# Substitutions in a minibinder against a Xanthomonadaceae DNA repair methyltransferase

The site on this methylated-DNA--protein-cysteine methyltransferase from Xanthomonadaceae mixes long, positively charged side chains with small alanines, serines and aromatic rings. A binder must therefore accommodate charge, hydrogen bonding and nonpolar surface within a short distance. The binding effects described are model predictions, and experiments might show otherwise.

Target sequence: MDSADEAKVWKVIRAIPAGTVLGYGEVGRLAGFPKRARWVAKLLASKTPAGLPWHRVLRSDGKIAFAEGSSGYERQLAALKKEGVEVRNGRVLKKRVVTEDEHLWGPPV

Starting binder sequence: HVSPEEMKMVESIISTLEKKFSAIVQMLLKQFREMLQKQGMSGKELDEAVFKFEANLYVDGNFILDDIADMLIEKLEQ

Predicted starting complex, target first:
Amino acid sequence: MDSADEAKVWKVIRAIPAGTVLGYGEVGRLAGFPKRARWVAKLLASKTPAGLPWHRVLRSDGKIAFAEGSSGYERQLAALKKEGVEVRNGRVLKKRVVTEDEHLWGPPV
Amino acid sequence: HVSPEEMKMVESIISTLEKKFSAIVQMLLKQFREMLQKQGMSGKELDEAVFKFEANLYVDGNFILDDIADMLIEKLEQ
């Protein structure tokens, strides 16, 4: 995976609207890299550009990746709460949001 | 097929491992922070370095735990 591939991931993450979230796998799929959730997560942990809304990206099950009560958890939780995202027991209470990509291919079933 | 009771067992094992892993991470973060402070790092730079280390540890740990859960489920399905 090279810097051009990484840029595709950044483009997807920048497009996530405030108040919505995606899983690592969903980010990868939308960027053209299906089944690459682990790679997306590692990329975010190591290379996140300044100003990227990394807090909008979660584990595939909707859990915040950090343990509850940790400084990383509190940082991500605070950012999500500012955007009106509800979190219960470390898990985002996610409303389904139709993305531009889904709109182009029709609704998921 | 994995029964509801068997799945509950898997979830219990993973939950226990998550708690132990989190405790280890917090110990490592404390030691890492102290090491960086001895080298003269402080303030926001220190906090960001520790945060980045924490993020990397949880990414790796969470995928390891997912792999363990998958292995347990696979064994039960045999």

The 78-residue binder meets the target mainly through its second helix. Each round modifies the baseline, the best design so far, and is compared with it.

## Round 1: F63N

F63N improves predicted binding and enters the baseline. The phenylalanine, on helix 2, rests against target A37, R38 and A41. Asparagine keeps only the R38 contact and adds a backbone hydrogen bond to that residue, while binder Y58 loses contact with target A65. A compact polar group may suit the neighbourhood of this arginine better than an aromatic ring does.

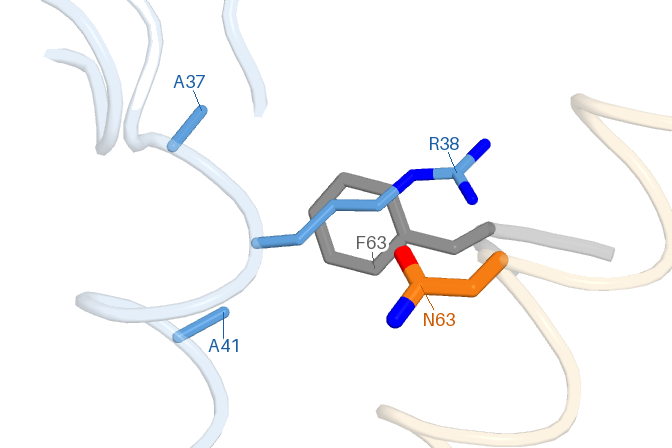
F63N beside target A37, R38 and A41, with the old side chain gray, the new one orange and target residues blue. In every panel, a dashed line is a polar contact in that particular model; the discussion ignores those that don't recur across predictions.

## Round 2: F51Y

With F51Y, predicted affinity falls sharply, so F51 stays. This helix 2 phenylalanine nestles among target W54, F66, G72 and R75, whereas the tyrosine variant cannot be placed reliably on the target. Tyrosine adds only a hydroxyl, which suggests that the pocket lacks either room or a hydrogen-bonding partner for it.

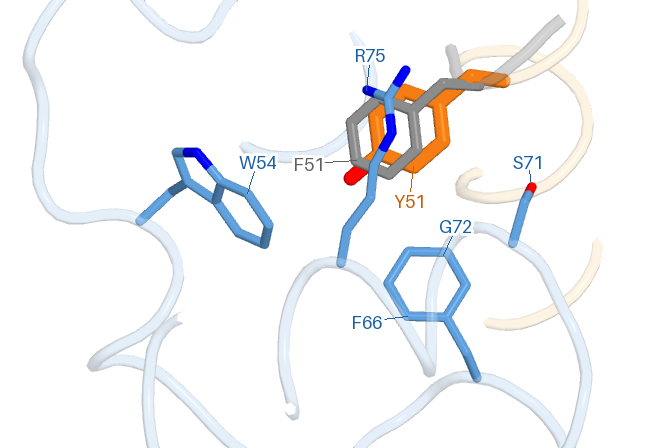
F51Y among target W54, F66, S71, G72 and R75.

## Round 3: N56L+D67P

N56L+D67P greatly reduces predicted binding and is discarded. On helix 2, N56 touches target A45 and hydrogen-bonds to its backbone and to target K42, while D67 forms a salt bridge with target R38. The variant's binding mode is uncertain. A leucine side chain cannot make those hydrogen bonds, and proline removes the charge and tends to disrupt helices, so either or both could be responsible.

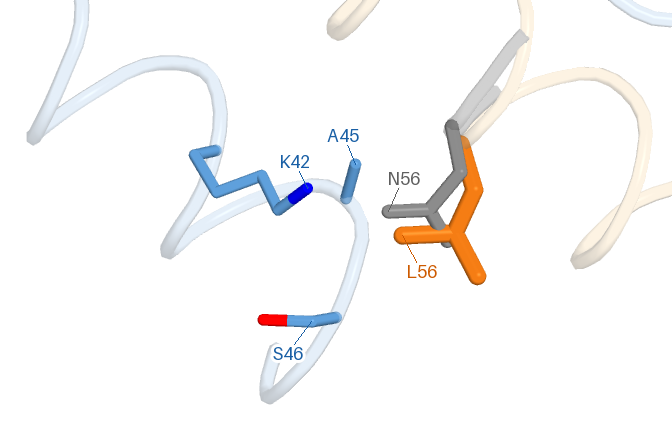
N56L near target K42, A45 and S46.

## Round 4: N56Q+N63F

Predicted binding is essentially unchanged by N56Q+N63F, and the baseline keeps both asparagines. Q56 still touches target A45 but lacks the hydrogen bonds of N56. The restored F63 lies against target R38 and A41 without the backbone hydrogen bond. Since asparagine outperformed phenylalanine in round 1, glutamine might be compensating, but it is not tested alone and its contacts show no obvious gain.

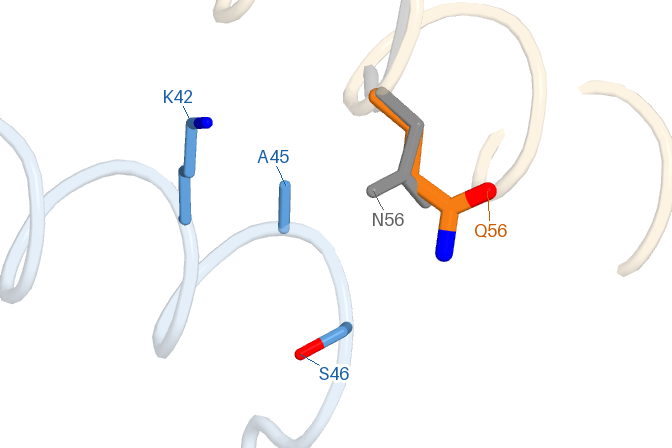
N56Q alongside target K42, A45 and S46.

## Round 5: K52R

Predicted affinity rises with K52R, which is carried forward. The helix 2 lysine only grazes target A45 and S46, whereas arginine hydrogen-bonds to the backbone of target L44 and A45 and leans on S46. Binder N56 also gains a hydrogen bond to target S46, although N63 loses its backbone bond to target R38. Arginine's broad guanidinium group is probably better able to engage neighbouring carbonyls together.

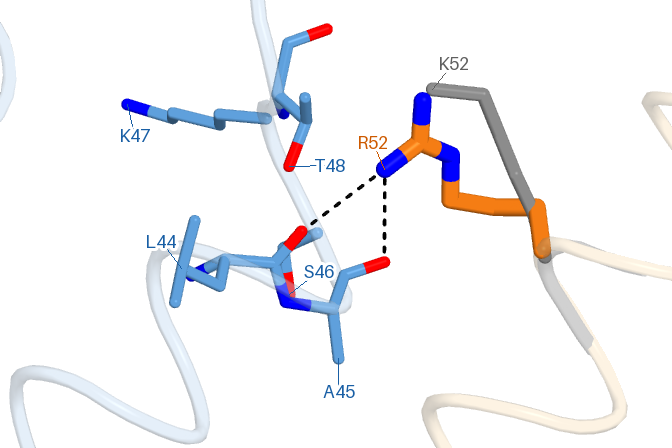
K52R next to target L44, A45, S46, K47 and T48.

## Round 6: N63W

N63W causes a large fall in predicted affinity and is not kept. Asparagine contacts target R38, and tryptophan extends this to A37 and A41. Elsewhere, however, binder R52 no longer rests on target S46, binder N62 no longer rests on target R59, and the salt bridge from binder D67 to target R38 disappears. The bulky ring seems to gain its contacts by disturbing the fit along the helix.

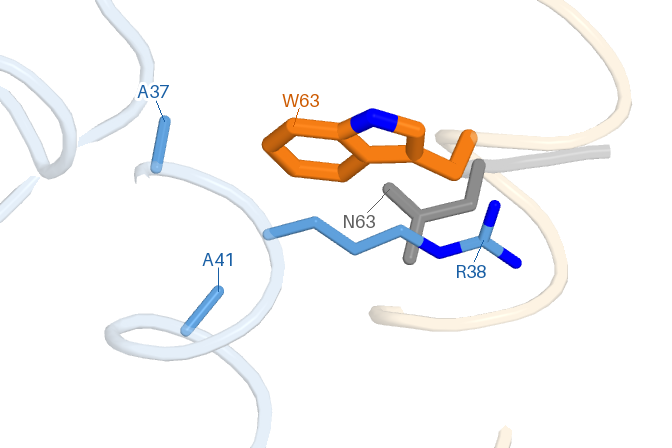
N63W with target A37, R38 and A41.

## Round 7: I68T+A69R

Predicted binding is improved by I68T+A69R, and both substitutions join the baseline. Neither helix 2 position contacts the target consistently, before or after, so the contacts do not explain the gain. Both new residues are more polar and might act through the binder's own structure, but their contributions cannot be separated.

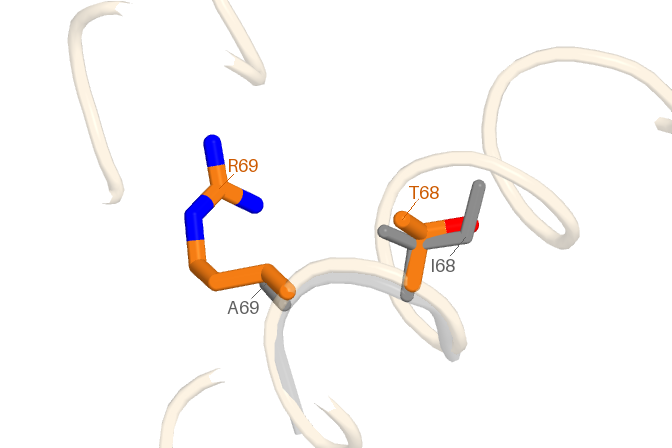
I68T+A69R, with no target residue close enough to be drawn.

## Round 8: E45A

E45A leaves predicted binding about the same, and the binder retains E45. Neither glutamate nor alanine at this helix 2 position has a lasting contact with the target, so the charge here appears to matter little.

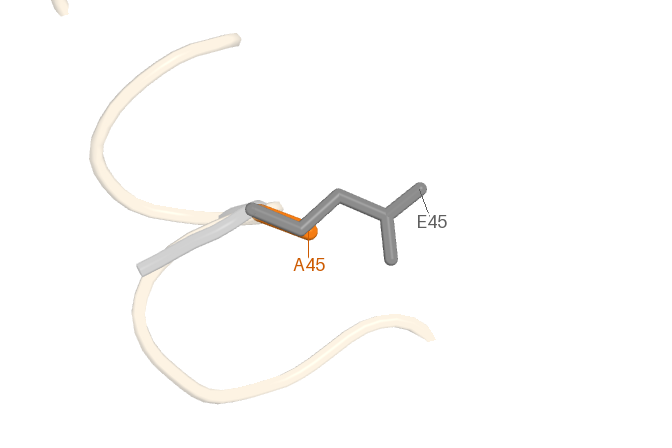
Binder substitution E45A, with no target residue near enough to show.

## Round 9: Q26E

With Q26E, predicted affinity rises, and the variant becomes the baseline. The glutamine, on helix 1, brushes target S70, while glutamate has no persistent partner. Added negative charge could complement the site's arginines and lysines at a distance, but no direct contact accounts for the improvement.

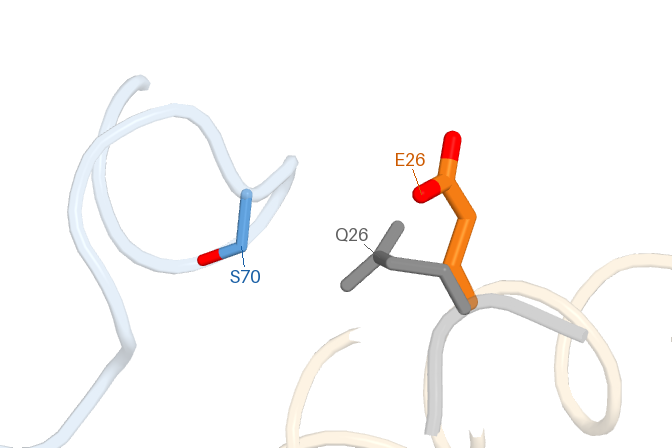
Q26E and target S70.

## Round 10: F21L

F21L has no clear effect on predicted binding, so F21 remains. This helix 1 position does not engage the target consistently with either side chain. Leucine may preserve enough hydrophobic character for whatever role the ring has within the binder.

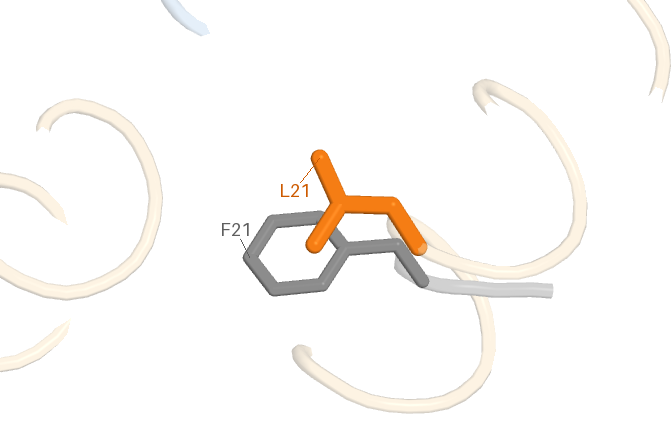
F21L, with no target residue within drawing distance.

## Round 11: V59L

Predicted binding is strongly reduced by V59L, which is set aside. Valine, on helix 2, sits against target A41 and K42. Leucine touches A41 and A45 instead, and binder N56 loses its hydrogen bond to target S46. Both side chains are hydrophobic, so the likely difficulty is leucine's greater length and different branching in a tight space.

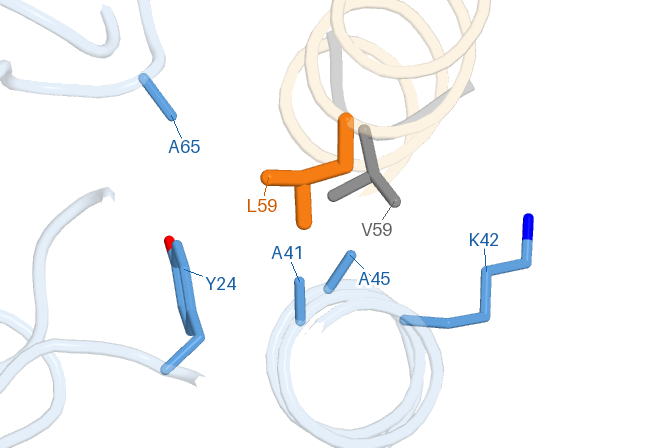
V59L amid target Y24, A41, K42, A45 and A65.

## Round 12: S22W

After S22W, predicted affinity is roughly level, and the baseline stands. Serine on helix 1 only just reaches target A67. Tryptophan makes fuller contact with it, but binder E54 loses its hydrogen bond to target S70. The gain and loss may cancel.

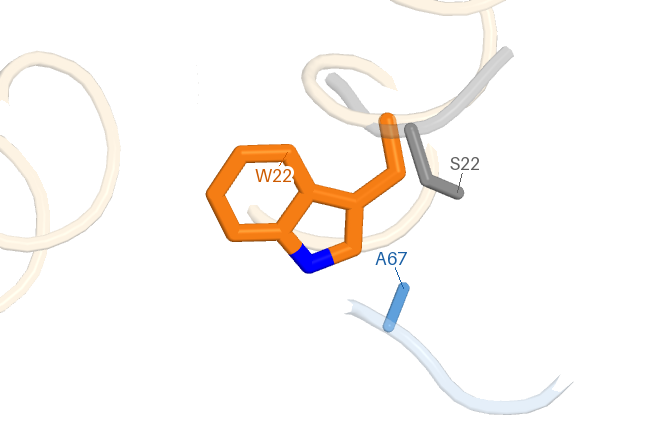
S22W beside target A67.

## Round 13: E54R

E54R makes predicted affinity fall steeply and is dropped. The helix 2 glutamate lies against target F66 and S71 and hydrogen-bonds to target S70 and the G72 backbone. No dependable bound arrangement emerges with arginine. As a longer, positively charged hydrogen-bond donor, it probably cannot replace a carboxylate that accepts bonds where a target loop enters a helix.

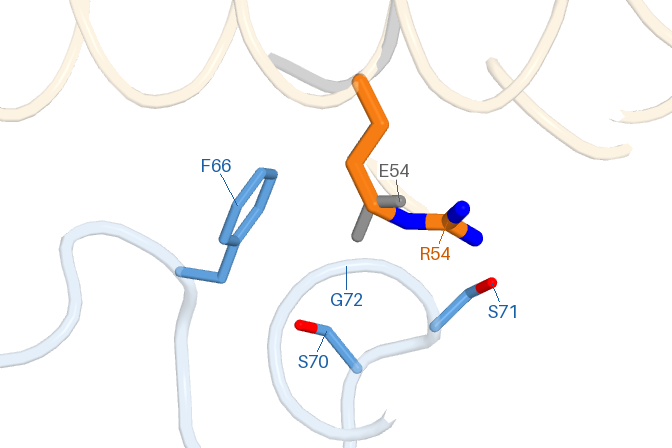
E54R laid onto the earlier design's pose, with target F66, S70, S71 and G72.

## Round 14: E54K+A55S

For E54K+A55S, predicted binding is greatly reduced, and neither substitution is retained. The variant's position on the target is unresolved. Lysine removes the carboxylate that bonds to target S70 and G72, while serine puts a hydroxyl where binder A55 meets nonpolar target A45 and F66. Round 13 makes the charge reversal a plausible cause, but the effect of A55S alone is unknown.

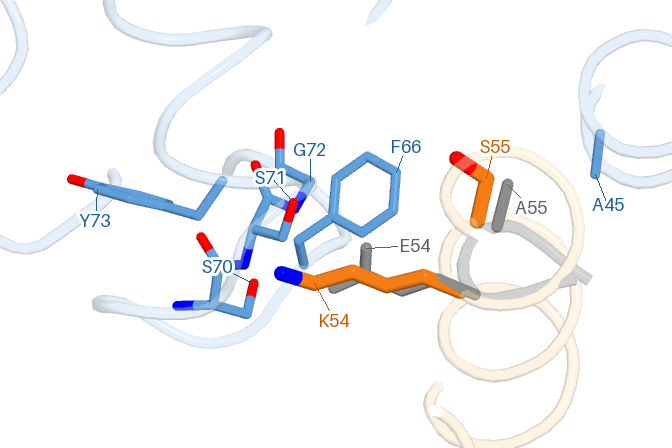
E54K+A55S superimposed on the earlier design's pose, near target A45, F66, S70, S71, G72 and Y73.

## Round 15: N62D

Predicted affinity falls far below the baseline with N62D, so N62 is kept. This helix 2 asparagine rests on target R59 and hydrogen-bonds to the backbone of target A65. Aspartate might seem a natural partner for the arginine, yet the variant yields no trustworthy complex. Asparagine's amide probably donates its bond to a backbone carbonyl, which a carboxylate cannot do.

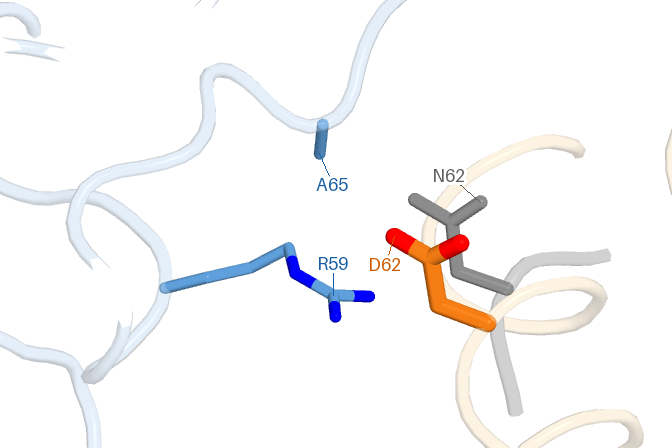
N62D with target R59 and A65.

## Round 16: E54V

E54V sharply reduces predicted binding, leaving the baseline as it is. Valine cannot reproduce the glutamate's hydrogen bonds to target S70 and G72, and the variant has no well-defined placement. Because a neutral replacement fares poorly too, loss of glutamate's reach and bonding is a likelier common explanation at position 54 than positive charge alone.

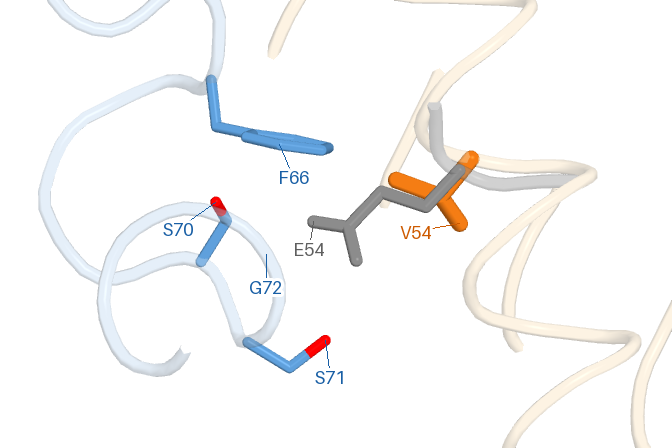
E54V overlaid on the earlier design's pose, beside target F66, S70, S71 and G72.

## The resulting design: Q26E+K52R+F63N+I68T+A69R

The best design is the baseline established in round 9. Its predicted binding is greatly improved over the start, and its interface is modelled with confidence.

Final binder sequence: HVSPEEMKMVESIISTLEKKFSAIVEMLLKQFREMLQKQGMSGKELDEAVFRFEANLYVDGNNILDDTRDMLIEKLEQ

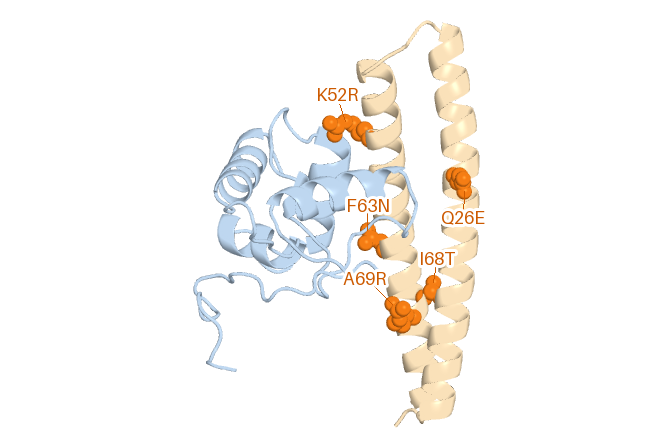
The whole final complex, with the target pale blue, the binder pale orange and side chains that differ from the start as orange spheres.

## What the predictions favor at this site

The predictions favor a helix with closely fitted nonpolar side chains. Binder F51 occupies the pocket at target W54 and F66, and binder V59 suits the space by target A41 and K42. Binder A55 and Y58 also cover target F66, though neither is varied alone.

Polar positions call for the appropriate donor or acceptor: glutamate at 54 for target S70 and G72, asparagine at 62 for the target A65 backbone, and arginine at 52 for the backbone around target A45. A compact asparagine is preferred at 63, where it finally hydrogen-bonds to target R38, and binder N56 bonds to target K42, A45 and S46. Binder E48, D60, D66 and D67 form salt bridges with target R75, K42, R59 and R38 respectively, although their individual value is untested. Away from direct contact, binder E26 and the T68 and R69 pair are favored for uncertain reasons.

The predictions argue against a hydroxyl on the ring at binder position 51, leucine at 59, tryptophan at 63, aspartate at 62, basic or nonpolar replacements at 54, and N56L+D67P. Even conservative substitutions can be costly to predicted binding here, and any new contact must be weighed against those it displaces.